Our target was a pre-crRNA processing endonuclease: MNSTITFRVWGRQALFTDPVTKIGGEKFSYQVPTYEAIKGILKSIYWKPTLIWHIDKIRVMKPIRTQSKSTKPLDWNGGNTLAIYTFLQDVEYQVQAHFTWNEYWDELKNDRNLGKHMAIAERMLERGGRQDIFLGTRDCQGYVEPCEFGSPSRDGKAGFYDDIDNLDFGLMFHSFGYPEETGKHELISRFWQANMQYGVIEFPSVNDNTGRLKTRFIRNMQPEKPFKRGENVKPVEDEAKELGL

Our starting binder was a nanobody of 124 residues: QVQLVESGGGLVQPGGSLRLSCVASGFTLSSSNLRIIGWFRQAPGKEREGLSLINPDDGDKTSYSDSVKGRFTISRDNAKNTVYLQMNSLKPEDTAVYYCVAVLLSIARPQAYWGQGTQVTVSS

Folding the sequences together gives this model.
Amino acid sequence: MNSTITFRVWGRQALFTDPVTKIGGEKFSYQVPTYEAIKGILKSIYWKPTLIWHIDKIRVMKPIRTQSKSTKPLDWNGGNTLAIYTFLQDVEYQVQAHFTWNEYWDELKNDRNLGKHMAIAERMLERGGRQDIFLGTRDCQGYVEPCEFGSPSRDGKAGFYDDIDNLDFGLMFHSFGYPEETGKHELISRFWQANMQYGVIEFPSVNDNTGRLKTRFIRNMQPEKPFKRGENVKPVEDEAKELGL
Amino acid sequence: QVQLVESGGGLVQPGGSLRLSCVASGFTLSSSNLRIIGWFRQAPGKEREGLSLINPDDGDKTSYSDSVKGRFTISRDNAKNTVYLQMNSLKPEDTAVYYCVAVLLSIARPQAYWGQGTQVTVSS
């Protein structure tokens, strides 16, 4: 099944955090996007419970730059305290991703129309996403558009790291595993030893069986509301027809 | 390995003064990797609150929370690898454990490092 989509995403700031770090008023971005952050961007472009997005790889186009800020957030008690944030500045990535059918929702079998889902996804990408694009947090607006993976950056330049043969990032958060995707009534987290080769980060598959992902149990979790075609999930053929596809 | 060690806490009467010190090891305060150095505190039954920070990557800008502005002064001595918090006009509400914090850029992401804390008690 060929469900591949490629695009670029960029913004003035990004905040790609470790969502399993317990506490601290501090929010510190990873130096590169997490798998989960890119999956969230894909969902804002186009998503239905019929499909599961998988991120194959990203290409880092701009130098990794961080800037720390101290802020005085207004709290509901009228008191002000200092909080610490470390953002990425001026980011641009190219992304290759594909989807598979979500086998957990057997009731959505009749919604598995590859051509219609691809046409809608490509249309939503062309218009900049079905929903607003954010880079790790709602304070960091992002933008997307169609892009061939490997093409020049938005300003016509080669990727900044294209000539760097390897850069290791150490242990990074990869993704969560939810019951509707794994088939188990639990929430897990996944970590991996992240690296970049010639400007490209190739993510391990969530189905990897070669030990590249380290999983951790977080808690028991039940699947959320059931999805049923024609009830709480509009048939993809109807959505395509509304868009003239 | 990065360590921060606070000292200078103790018991003081209201209106008194204390000077806290935080000695850094495993990095230098002049490092281009240092993003933030400063002080937080935590009183019993309350959340940890930020008091004063220096932002070396923003022209050594200093910031103060409203609760301590005008009474507390942050400073540093790079030759001694030490950051200070001068606390004047102390009040019983300032009773807390005071923590030094540093945020350093690392390969994967910036990381915060905390000291173990020093107790400050303001009572008559």

The site centred on target strands carrying T66 to S70, I84 and T86. Alongside lay loop residues, including D18 and F28 to Q31, and another strand running from D168 to L171. The nanobody met the central strands mainly with CDR1 and CDR2, while CDR3 reached toward F28 and its neighbours. Numbering is sequential along each chain and follows no antibody scheme.

Both the structures and the effects on binding were computed rather than measured. Each variant was built on, and compared with, the best design so far, which I'll call the template.

D57Q/L105T, which I'll write as D57->Q/L105->T, impaired predicted binding. In the template, binder D57 hydrogen-bonded to the backbone of target S68, while L105 only grazed target Q31 and T66. The variant could not be placed reliably on the target, and the two replacements could not be judged separately.

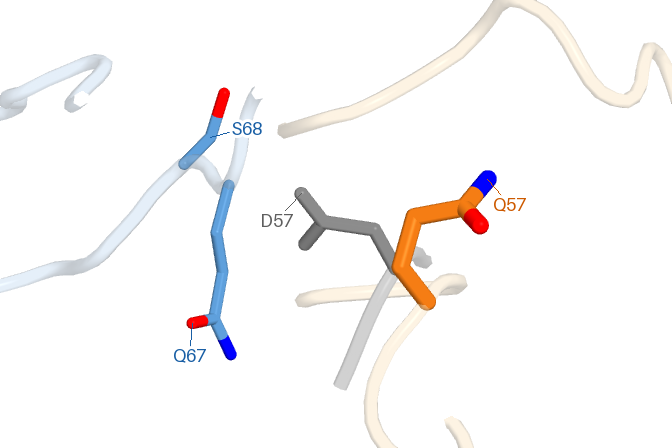
D57->Q beside target Q67 and S68, with the old side chain in gray, the new one in orange and target residues in blue. The close-ups each come from a single predicted structure, whose polar contacts are dashed; only those that persist from model to model count as bonds in the text.

For the V103->M variant, the computed affinity declined. V103, in CDR3, had rested against target F28 and I84. Methionine is also hydrophobic, so its extra length may have been the difficulty, although there was no trustworthy structure to check.

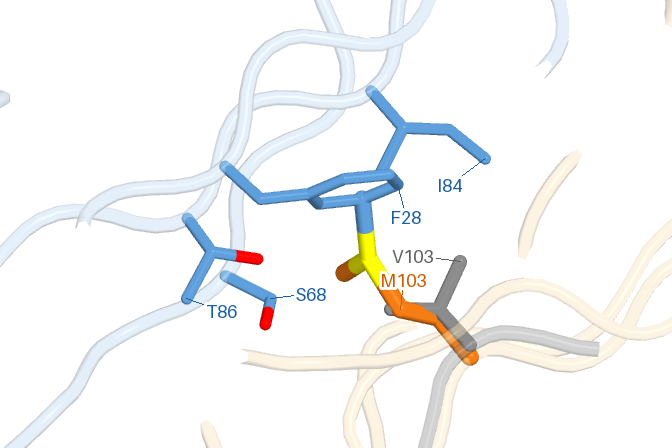
V103->M with target F28, S68, I84 and T86.

Under D57->N/A112->D, the modelled interface became weaker. This pair removed the charge from the CDR2 residue bonded to target S68, and added one in CDR3 where alanine had touched the ring of target F28. Either could have been costly, and the new arrangement remained uncertain.

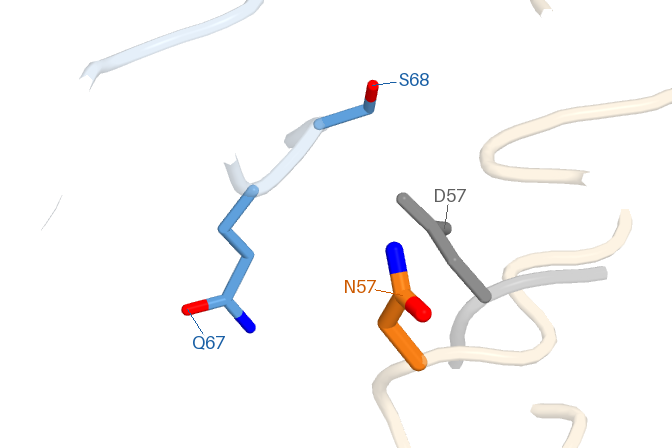
D57->N near target Q67 and S68.

In the A108->P variant, predicted recognition of the target was far better than in the template. A108, in CDR3, had shared a backbone hydrogen bond with target Q31. Proline lay against target Y30 instead, and binder I107 also lost its bond to Q31. Plausibly, a stiffer loop and a ring nestled against an aromatic side chain outweighed both bonds. This variant became the template.

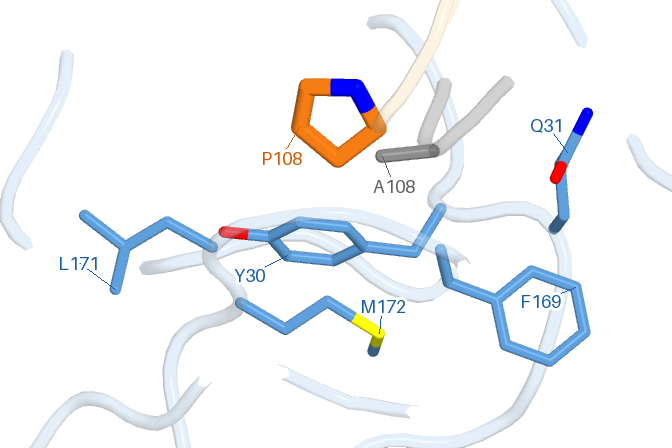
A108->P among target Y30, Q31, F169, L171 and M172.

Applied to that template, R35->K/R109->I favored binding in the calculations. In CDR1, lysine kept arginine's hydrogen bond to target T66 and added a backbone bond to S68. In CDR3, isoleucine gave up a salt bridge with target D18, but touched S29 as well as F28 and Y30. Binder D57 also settled against target Q67. This comparison alone could not divide the credit, and both replacements were carried forward.

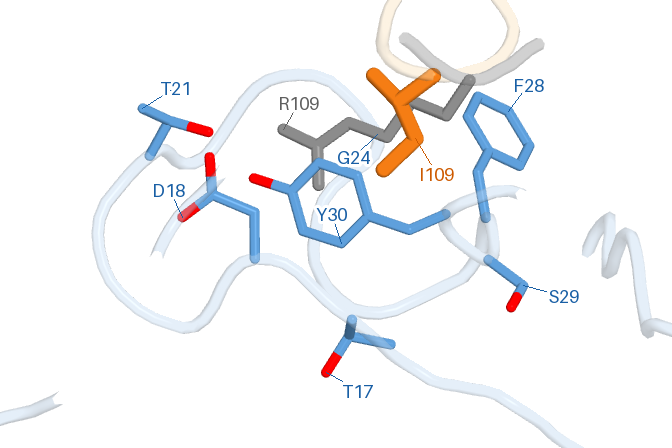
R109->I with target residues including D18, F28, S29 and Y30.

L53->S/D58->N greatly impaired predicted binding. In CDR2, L53 had covered target S70, L82 and I84, whereas serine offered only a hydrogen bond to S70. Residue 58 drew back from target Q67, and binder K35, N55 and D57 lost hydrogen bonds along the same strand. Uncovering a hydrophobic patch could explain this, though neither replacement was tested alone.

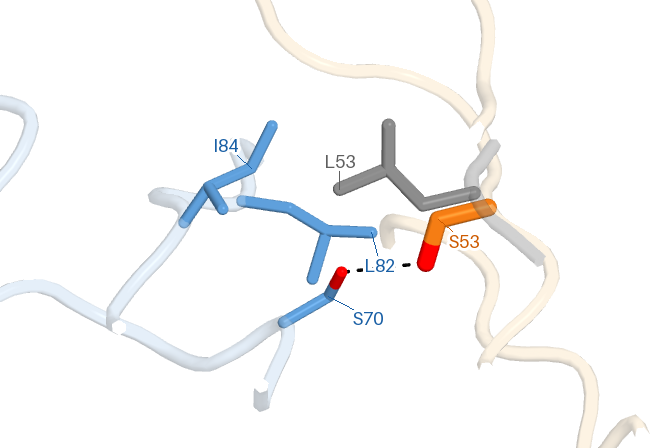
L53->S facing target S70, L82 and I84.

For D57->N on its own, the computed affinity fell sharply. In this template, the aspartate hydrogen-bonded to target Q67 and S68, including the S68 backbone. Asparagine merely brushed Q67, and bonds from binder K35 to target S68 and from binder N55 to target S70 disappeared. Since the two side chains are nearly the same size, this network probably relied on the carboxylate, with its two accepting oxygens.

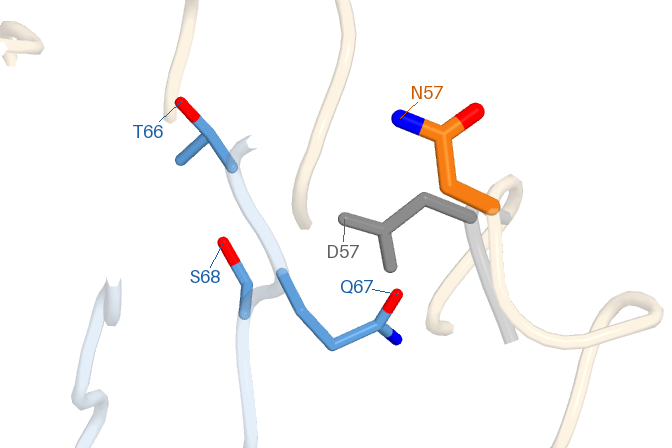
D57->N alongside target T66, Q67 and S68.

Under P108->F, the modelled interface became much weaker. The proline had been tucked against target Y30, G170 and L171. No dependable placement emerged with phenylalanine, so I can only infer that it was too bulky, or that the loop needed proline's constraint.

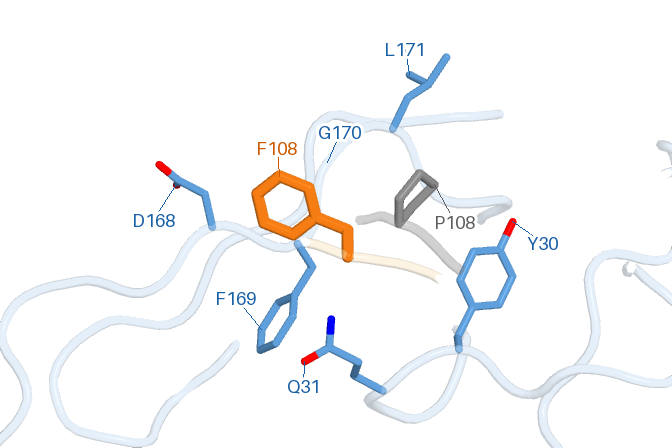
P108->F laid onto the earlier design's pose, near target Y30, Q31 and D168 to L171.

In the P110->Q variant, predicted recognition was far poorer than in the template. This CDR3 proline had leaned on target F28, while glutamine hydrogen-bonded to target T66, S68 and T86. Binder S63 and P108 gained contacts too, but K35, N55 and D57 lost bonds to the central strand. Apparently, the new polar contacts did not pay for leaving F28 and disturbing the existing network.

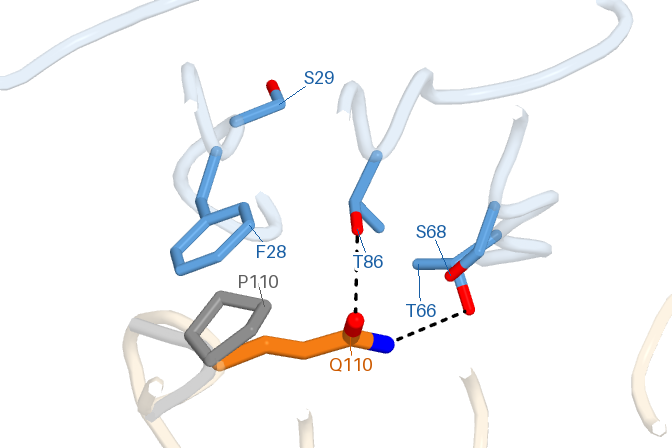
P110->Q with target F28, S29, T66, S68 and T86.

Applied to the template, I107->G/I109->R disfavored binding in the calculations. Glycine traded contact with target F169 for a backbone hydrogen bond to Q31. Arginine restored the salt bridge to target D18 and bonded to T21, but left F28 and S29. Elsewhere, binder L105 and P108 gained contact with target Q31, while G50 and D57 lost hydrogen bonds. Lost hydrophobic contact or a floppier CDR3 might have been responsible.

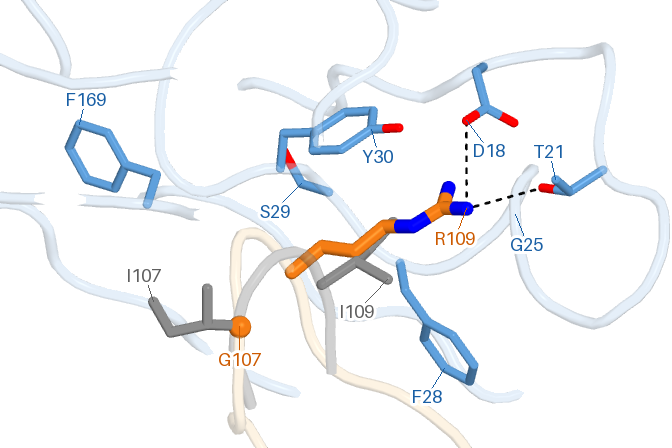
I107->G/I109->R with target residues including D18, T21, F28, Y30 and F169.

K35->R, a return to the starting residue, impaired predicted binding. Because it came alone, it showed that lysine itself contributed in this template. Both residues made the same hydrogen bonds to target T66 and S68, however, so the contacts did not explain the preference.

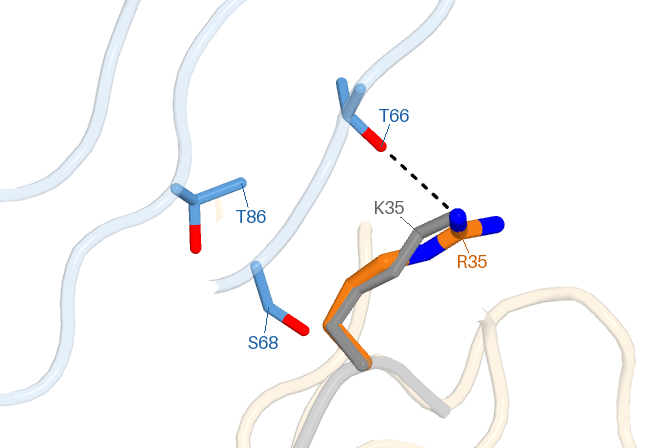
K35->R beside target T66, S68 and T86.

For the P108->L variant, the computed affinity dropped steeply. Leucine replaced the ring that had fitted against target Y30, G170 and L171, and no convincing complex resulted. With alanine, phenylalanine and leucine all well behind proline, its particular shape and rigidity seemed to matter more than hydrophobicity alone.

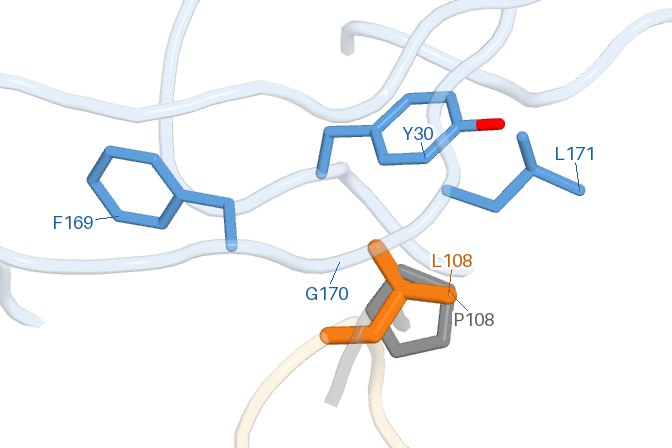
P108->L near target Y30, F169, G170 and L171.

Under D58->T/P110->M, the modelled interface became far weaker. Binder D58 had lain against target Q67, and P110 against target F28, but the variant's own contacts could not be established. The result agreed with a need for proline at 110, though the CDR2 replacement may also have hurt.

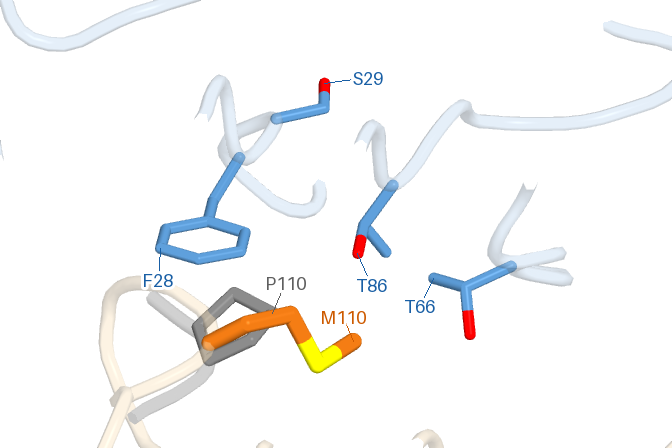
P110->M among target F28, S29, T66 and T86.

In the K35->S/A112->L variant, predicted recognition was poorer than in the template. Serine hydrogen-bonded to target S68 but no longer reached T66, while leucine touched target F28 just as alanine had. Binder D57 also lost part of its hold on target Q67 and S68. Either the shorter side chain at 35 or the larger one at 112 could have shifted the fit.

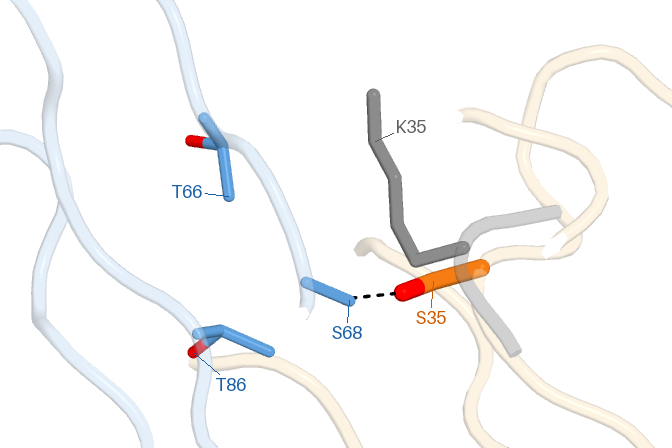
K35->S with target T66, S68 and T86.

Applied to the template, L53->I/I109->T strongly disfavored binding in the calculations. Isoleucine at 53 lost leucine's contacts with target L82 and I84 and scarcely reached S70. Threonine at 109 stayed against target S29 and Y30 but lost F28. Binder K35, N55 and D57 again gave up hydrogen bonds. Thinner hydrophobic packing at either position could have contributed.

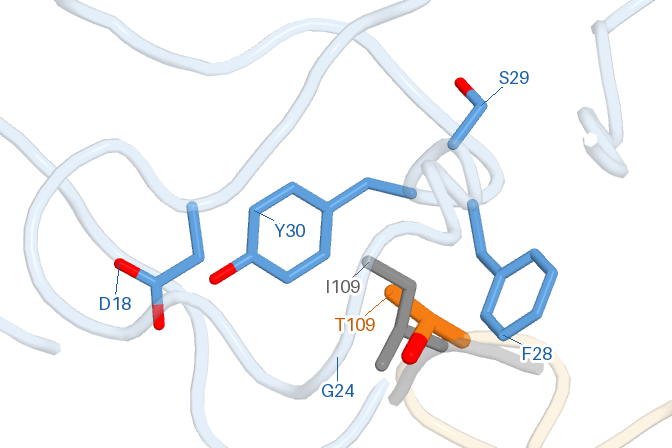
I109->T near target D18, G24, F28, S29 and Y30.

The best design overall therefore carried R35->K/A108->P/R109->I. It was predicted to bind far better than the start, with moderate confidence in its modelled interface.

Its sequence was: QVQLVESGGGLVQPGGSLRLSCVASGFTLSSSNLKIIGWFRQAPGKEREGLSLINPDDGDKTSYSDSVKGRFTISRDNAKNTVYLQMNSLKPEDTAVYYCVAVLLSIPIPQAYWGQGTQVTVSS

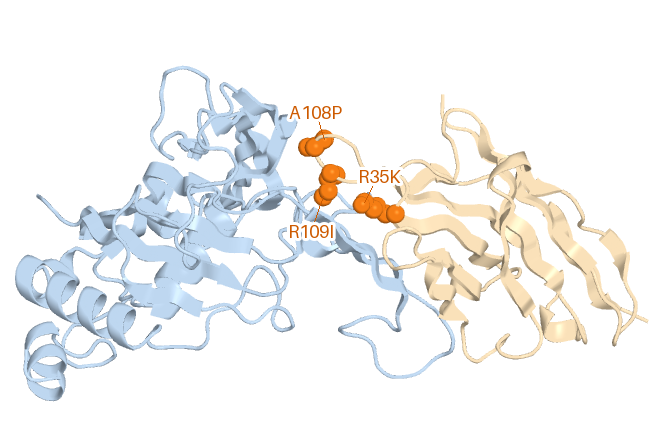
The whole final complex, with the target in pale blue, the binder in pale orange and the side chains that differ from the start as orange spheres.

So what did this target want from a binder? Around target F28 and Y30, the predictions favored a firm, nonpolar CDR3, with prolines at binder positions 108 and 110 and a compact valine at 103. I107, I109 and A112 completed that surface, although they were only ever tested in paired replacements.

Along target T66 to S70, the predictions favored hydrogen bonds from an aspartate at binder position 57 and a lysine at 35, supported by N55. Leucine at 53 covered target L82 and I84, and framework D66 supplied a salt bridge to target K72.

They argued against larger side chains at 103 and 108, against replacing either proline, and against neutralizing D57. They also cautioned against trading hydrophobic packing for extra polar contacts, since variants that gained a hydrogen bond or salt bridge that way still fell behind.